# Side-chain replacements in a minibinder against LolB

The target, the outer-membrane lipoprotein LolB from Gammaproteobacteria: MQASLRTAARLSRLCLAAALLAACASLPPEGGEQAQREPLYLQRAALLQHVDAWALEGRLAVSDDRDGGSGSFRWRNGAGDSRMDFHGALGRGAWRLDADERGAELVFADGTTHRAATVGALVREQLGWSVPIEALDWWVRGLAAPGAVQQRSLDPQGRLSDLQQDGWLIEYGRYGSVGDVTMPFRMTARQDDRTVKIAVKKWRLSRQNDPQD

The starting binder, a helical minibinder of 94 residues: SSEELRRKAEEIVEKAAREFAEKILELVEESEKRVGKPLSYDEAKLVKEMWRSFYRAARSAISEAKSLEDLERMIKKQADLFLSIARLFLRGRE

The two are predicted to dock like this:
């Protein structure tokens, strides 16, 4: 009696979850080789869910049809906060962005300071970025962001080769080992004539109970 | 007949999907008990993606399998694979 009731309750909950997943059936149909690679993608995603904090150092280039800038870039996320540091060529366009659950602050080299409720508002309004920064957080790690995915391709190790999401086309270059996962060291996101390129020199990953950090 | 084989193949997949769902639910319940809190939105989303990816692989196997016995073997292999991923994720929750 009790085992049958528990089994029925579990099936009922999962049937309801499966119905809700139908609304999230935005992943395109995948061919045989792509379907075989999907478990490896999910395994990597599972490992990354245990990362409490991550950081990258490297170069960033952001451009559109009128403007562009490139420079050294440092991006850190974790412990409920985030920071981005950028230093452009010849010292031009240097800035730092700090954010936590209470808001975001952008400080330019001349001391000019801007605040907003979200990082997205600051990067859009003050830096002119059209890339959705909340999605870029996922894309830079070789993951699809929450929400619908229009198209994707996985390499033989189940890592994103390309992704089409939110109207952007993301292409990945070399992956490299960082602890027990691989991380992308080259990423390009494009929409129309807008481009974001990130070339990573170094990744740092920190997990709960990881003494290396 | 080929229609009967297709029907039996679909029944095998639906049964496997229900059995997989039961095993995932057990892992979720064990994880929530150990951690002392329910799955977060992102955690639940990843579990749902694991189930959907398993189901898609099982459905795809219908067209690739050479027999019903081959289909069951392919589905079991996929179930074992996705369950190992689910354990990796759910055991590691903080």
């Amino acid at each position: 009696m009790q085992a049958s009731l528990r089994t029925a309750a579990r099936l009922s909950r999962l049937c309801l979850a499966a119905a809700l997943l139908a609304a999230c059936a935005s992943l395109p149909p995948e061919g045989g080789e792509q379907a075989q690679r999907e478990p490896l993608y999910l395994q990597r995603a599972a490992l990354l869910q245990h990362v409490d904090a991550w950081a990258l150092e490297g170069r960033l280039a952001v451009s559109d049809d009128r403007d562009g800038g490139s420079g050294s870039f440092r991006w850190r996320n974790g412990a409920g906060d985030s920071r981005m540091d950028f230093h452009g060529a010849l010292g031009r366009g240097a800035w730092r962005l700090d954010a936590d659950e209470r808001g975001a602050e952008l400080v330019f080299a001349d001391g000019t300071t801007h605040r907003a409720a979200t990082v997205g508002a600051l990067v859009r309004e003050q830096l002119g970025w059209s890339v959705p920064i909340e999605a870029l957080d996922w894309w830079v790690r070789g993951l699809a962001a929450p929400g619908a995915v229009q198209q994707r391709s996985l390499d033989p190790q189940g890592r994103l080769s390309d992704l089409q999401q939110d109207g952007w086309l993301i292409e990945y270059g070399r992956y490299g080992s960082v602890g027990d996962v691989t991380m992308p060291f080259r990423m390009t996101a494009r929409q129309d004539d807008r481009t974001v390129k990130i070339a990573v020199k170094k990744w740092r990953l920190s997990r709960q109970n990881d003494p290396q950090d | 007949s080929s229609e009967e084989l297709r029907r039996k193949a679909e029944e095998i997949v639906e049964k496997a999907a229900r059995e997989f769902a039961e095993k995932i639910l057990e892992l979720v319940e064990e994880s929530e008990k150990r951690v002392g809190k329910p799955l977060s939105y992102d955690e639940a989303k990843l579990v749902k993606e694991m189930w959907r990816s398993f189901y898609r692989a099982a459905r795809s196997a219908i067209s690739e399998a050479k027999s019903l016995e081959d289909l069951e073997r392919m589905i079991k292999k996929q179930a074992d694979l996705f369950l190992s991923i689910a354990r990796l994720f759910l055991r590691g929750r903080e």

The site on LolB includes a largely nonpolar helical stretch from A9 to A25, a loop from L27 to G32, and a helical stretch from E38 to H50. Target residues W138, P146, G147 and R152 complete it. Every structure and binding effect here is computed, not measured.

Each mutant makes one replacement in the binder and is compared with the running best, which at first is the starting design.

## R56→Y

Will R56→Y let the binder engage the target more strongly? No, the prediction is far weaker binding. R56, in binder helix 2, forms a salt bridge with target E38, which neutral tyrosine cannot do. Lost charge or the rigid ring may be responsible, but the mutant has no reliable bound model to tell these apart.

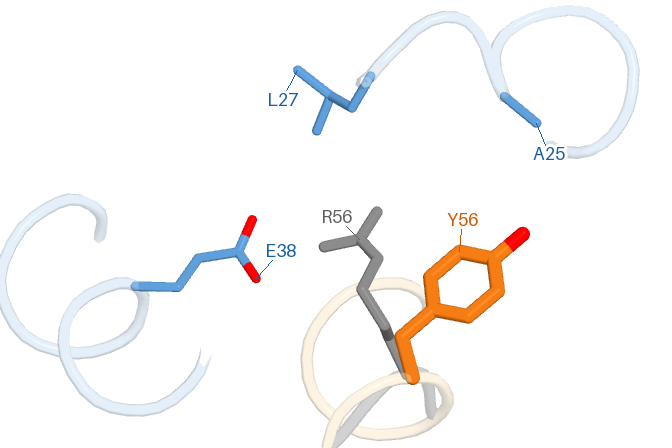
R56→Y overlaid on the earlier pose, with the old side chain gray, the new one orange, and target A25, L27 and E38 blue. Each close-up shows one of several predicted models, with close polar atoms joined by dashes; the discussion ignores those that don't recur across predictions.

## F89→H

How does F89→H alter the way the binder recognises the target? Predicted recognition worsens greatly. In helix 3, F89 rests against target Q49 and has a backbone hydrogen bond with target H50. With histidine, the binder's placement becomes uncertain, suggesting that a smaller, more polar ring is a poor substitute here.

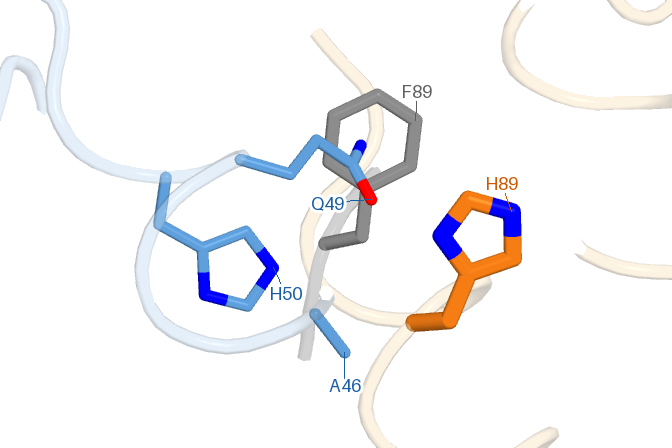
F89→H beside target A46, Q49 and H50.

## L46→E

True or false: compared with the running best, L46→E changes binding very little. False; computed binding deteriorates sharply. The binder's L46, in helix 2, lies against target Q49, and no dependable complex emerges with glutamate. A likely reason is the cost of drawing a charge out of water into a space suited to leucine.

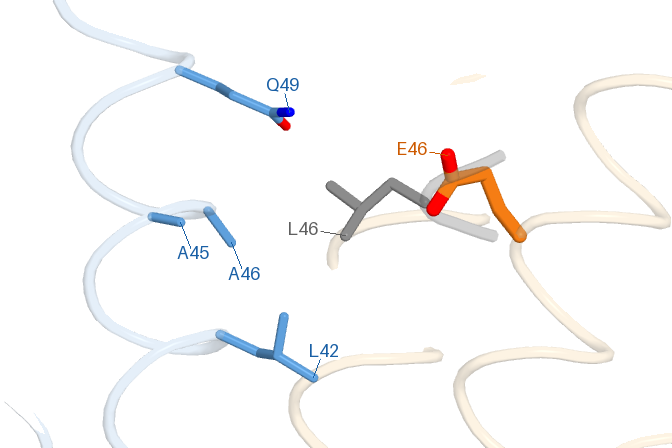
L46→E with target L42, A45, A46 and Q49.

## D42→A

Will D42→A let the binder engage the target more strongly? Yes, it is predicted to bind more strongly. D42, in helix 2, only grazes target Q49 and W138, whereas alanine settles against target W138 and P146. Binder W51 also gains contact with target A23. A small nonpolar group probably suits the tryptophan and proline rings better than a carboxylate does. This mutant becomes the running best.

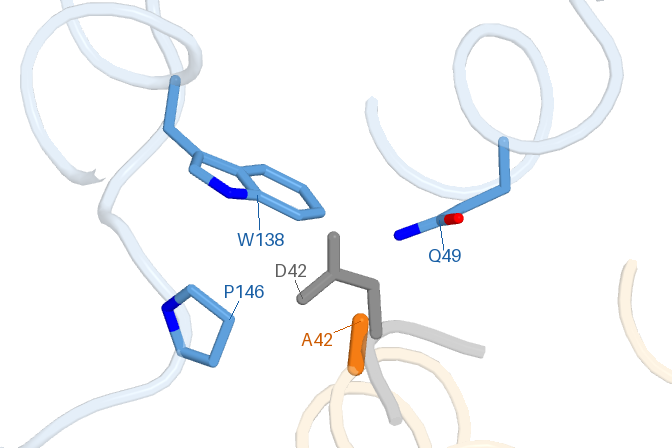
D42→A near target Q49, W138 and P146.

## W51→F

How does W51→F alter recognition of the target? Modelled recognition improves. In helix 2, W51 touches target L20, A23 and C24; phenylalanine keeps L20 and C24 and exchanges A23 for L21. Binder L25 gains contact with target R13, while binder Y55 loses target L27. The smaller ring may fit this leucine-rich helix more snugly. The running best now carries D42→A/W51→F.

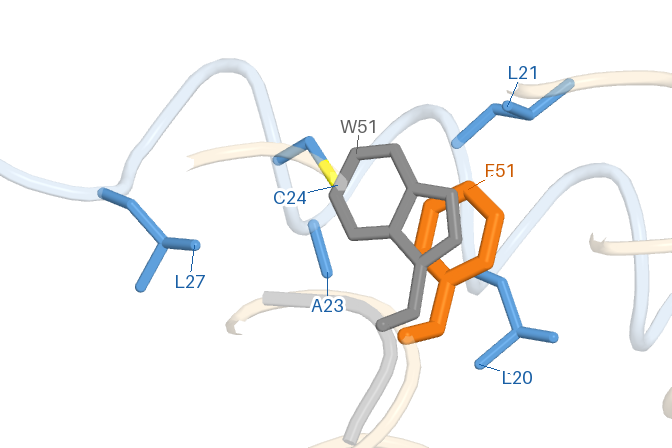
W51→F among target L20, L21, A23, C24 and L27.

## Y55→V

True or false: Y55→V makes little difference to binding. True, according to the prediction. Tyrosine at this helix 2 position meets target C24, and valine meets target L27 instead. Gains elsewhere, including a hydrogen bond from binder R59 to the target's L27 backbone, may offset losses such as binder F51's contact with target L21. The running best keeps Y55.

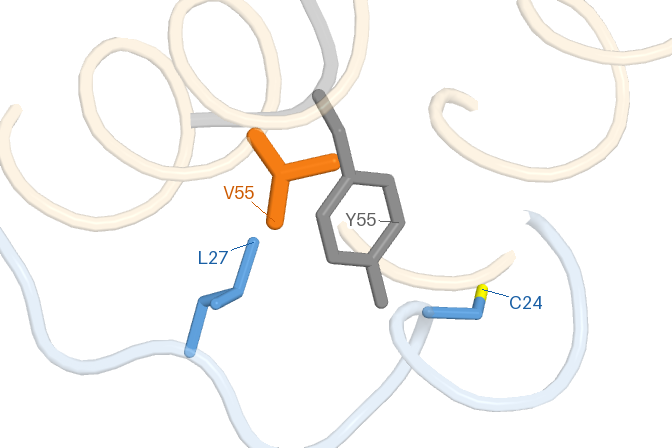
Y55→V with target C24 and L27.

## R18→W

Will R18→W give the binder a stronger hold on the target? No, its hold is expected to weaken. R18, in helix 1, just brushes target L21. Tryptophan lies against target A17, A18 and L21, and binder E22 gains a salt bridge with target R13. These added contacts do not explain the decline, and the replacement is dropped.

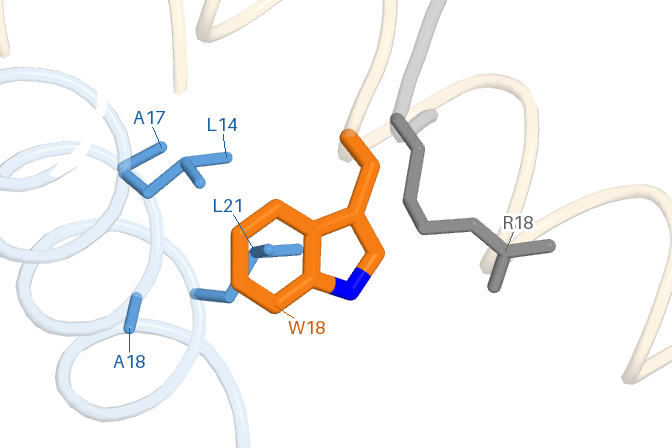
R18→W alongside target L14, A17, A18 and L21.

## S53→E

How does S53→E affect the way the binder recognises LolB? Recognition is predicted to worsen. S53, in helix 2, hydrogen-bonds to target E38. Glutamate touches target E38 and L42 but puts one negative charge beside another, and the salt bridge from binder R56 to E38 disappears. Repulsion in place of a hydrogen bond plausibly accounts for the result.

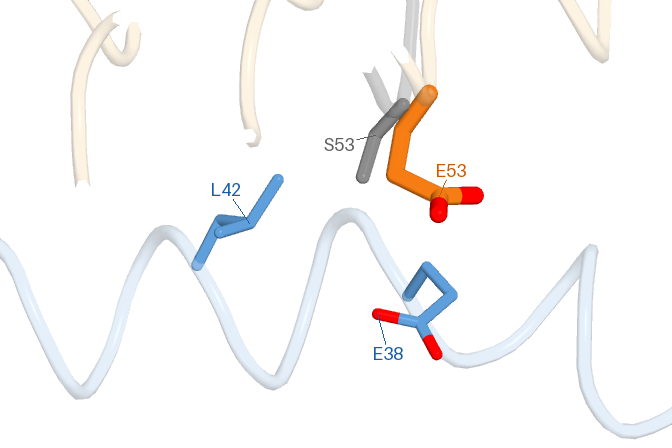
S53→E next to target E38 and L42.

## F82→V

True or false: F82→V leaves binding close to that of the running best. False; predicted binding deteriorates greatly. From helix 3, F82 covers target P39 and L42, but valine reaches only P39. Binder I85 also loses target L42, and binder Y41 and A42 lose target P146 and W138, respectively. Despite some new contacts elsewhere, valine seems too short to keep the interface well seated.

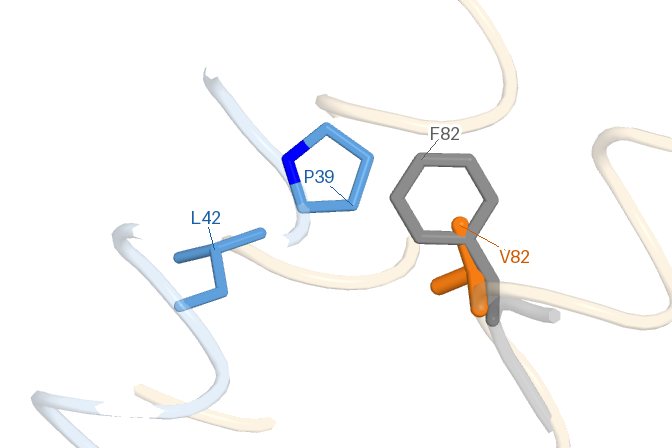
F82→V facing target P39 and L42.

## G92→Y

Will G92→Y let the binder engage LolB more strongly? No, far less strongly in the computation. G92, at the end of helix 3, has a backbone hydrogen bond with target H50, while the mutant cannot be placed with confidence. Tyrosine may crowd the helix end or disfavor a backbone shape available to glycine.

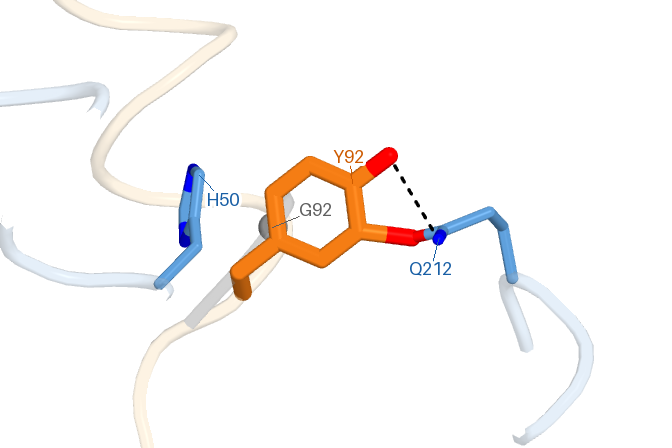
G92→Y with target H50 and Q212.

## Y41→V

How does Y41→V change recognition of the target? Computed recognition worsens. Y41, in helix 2, leans on target P146, which valine scarcely reaches. Binder L88 and F89 also lose contact with target A46. Aromatic rings often pair well with proline, and valine probably offers too little surface to take over that role.

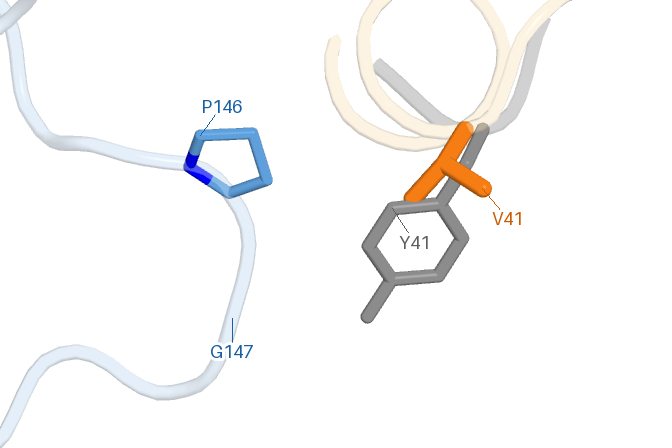
Y41→V beside target P146 and G147.

## L46→K

True or false: compared with the running best, L46→K changes binding very little. False; binding is predicted to deteriorate severely. Binder L46 now contacts target A45 and Q49, whereas lysine leaves no trustworthy bound arrangement. Since both a positive and a negative side chain fare badly, the position appears to need nonpolar character.

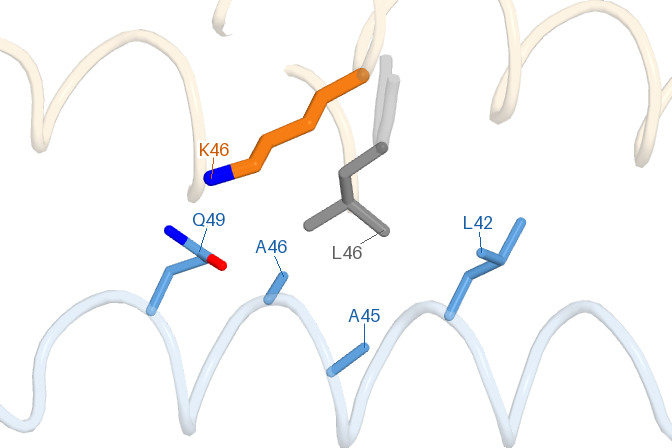
L46→K among target L42, A45, A46 and Q49.

## F82→D

Will F82→D strengthen the binder's engagement with the target? No, modelled engagement is far weaker. The ring that spans target P39 and L42 gives way to a short, charged group, and the binding geometry becomes uncertain. Together with the valine mutant, this suggests that the patch needs a large hydrophobic partner.

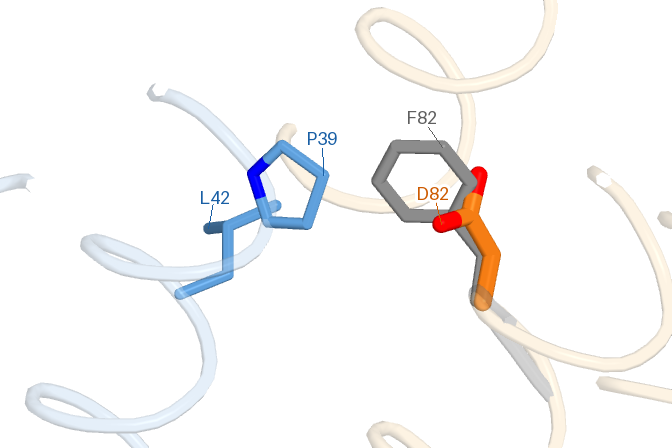
F82→D superimposed on the earlier pose, with target P39 and L42.

## L46→E

How does L46→E alter recognition when the binder carries D42→A/W51→F? Predicted recognition again worsens greatly. Leucine's packing against target A45 and Q49 is replaced by no convincing bound model. The two retained replacements apparently cannot compensate for a charge here, so the running best keeps L46.

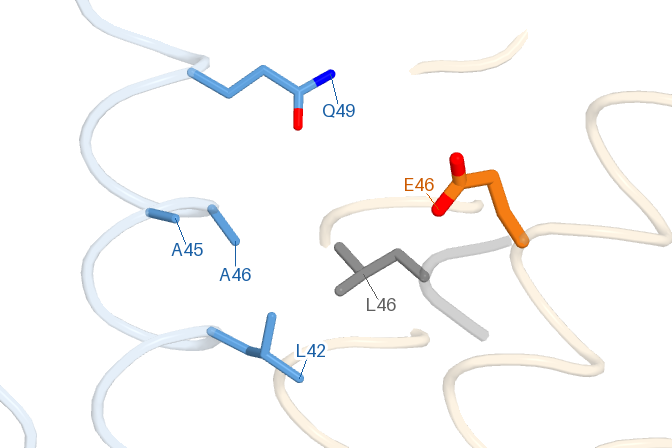
L46→E near target L42, A45, A46 and Q49.

## R52→I

True or false: R52→I has little effect on binding. True; computed binding stays about the same. R52, in helix 2, lies against target C24 and L27, and isoleucine retains only L27. Binder R56 loses its salt bridge with target E38, and binder G92 its hydrogen bond with target H50, so neither bond seems indispensable. The replacement is not carried forward.

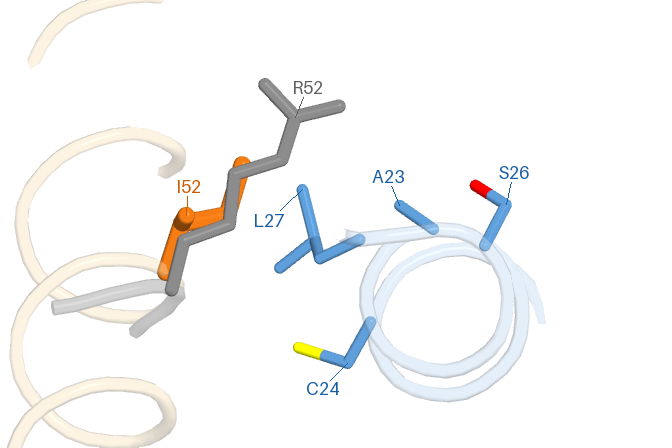
R52→I with target A23, C24, S26 and L27.

## I85→A

Will I85→A let the binder engage the target more strongly? No, it is expected to bind far less strongly. I85, in helix 3, nestles against target P39, L42 and Q43, and the alanine mutant has no well-defined placement. A lone methyl group probably leaves a gap on the patch that binder F82 also covers.

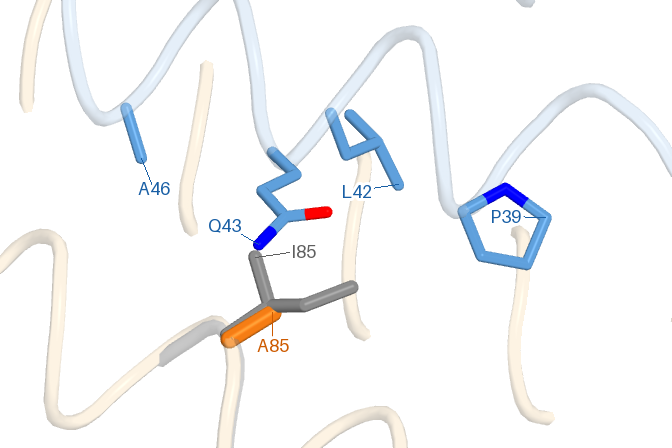
I85→A laid over the earlier pose, with target P39, L42, Q43 and A46.

## K45→S

How does K45→S alter the way the binder recognises the target? Predicted recognition improves greatly. K45, in helix 2, only skims target P146 and G147. Serine sits against P146 and hydrogen-bonds to the G147 backbone, so a short polar side chain may let this loop come closer.

Elsewhere, binder L46, R56 and F89 gain packing with target A46, L27 and H50, respectively. Binder R56 gives up its salt bridge with target E38, and binder L88 loses target A46 and L47. This mutant becomes the running best.

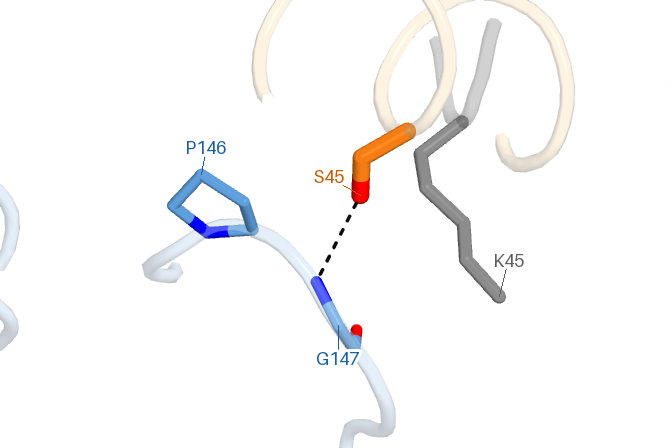
K45→S next to target P146 and G147.

## R18→K

True or false: compared with the running best, R18→K changes binding very little. True, as modelled. In the running best, R18 rests against target L21, and lysine does the same. Both offer a long, flexible chain with a positive tip, which probably makes them interchangeable here. R18 stays.

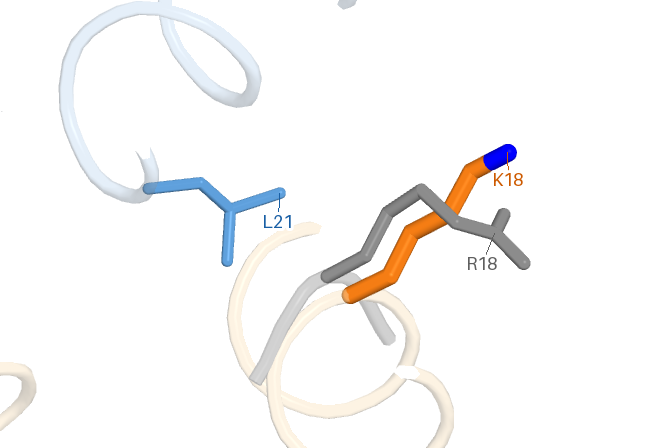
R18→K beside target L21.

## The resulting design

The best design overall carries D42→A/W51→F/K45→S and is predicted to bind far better than the start, with a confidently modelled interface.

Its sequence: SSEELRRKAEEIVEKAAREFAEKILELVEESEKRVGKPLSYAEASLVKEMFRSFYRAARSAISEAKSLEDLERMIKKQADLFLSIARLFLRGRE

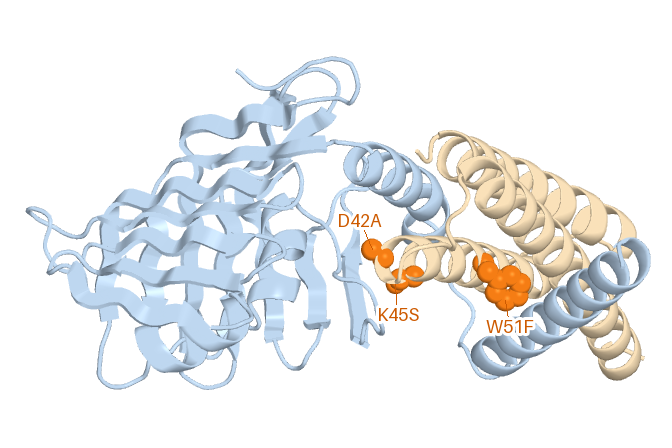
The whole complex, with LolB pale blue, the binder pale orange, and the side chains from D42→A/W51→F/K45→S as orange spheres.

## What LolB wants from a binder

The predictions favor a hydrophobic core to the interface. Binder F82 and I85 supply bulk against target P39 and L42, while binder L46 and F89 cover the region around target A46 and Q49. On the target's L20, L21 and C24, phenylalanine at binder position 51 is preferred to tryptophan.

Near target W138, P146 and G147, they favor an aromatic ring at binder position 41 and small, uncharged residues nearby: alanine at 42 and a hydrogen-bonding serine at 45. They also favor keeping binder G92, S53 opposite target E38, and R56, whose salt bridge in the final model is with target E30. Binder positions 18, 52 and 55 tolerate lysine, isoleucine and valine, respectively.

For predicted binding, the things to avoid in the binder are charge at 46 or 82, an acid at 53, smaller side chains at 41, 82 or 85, histidine at 89, and bulky aromatics at 18, 56 or 92.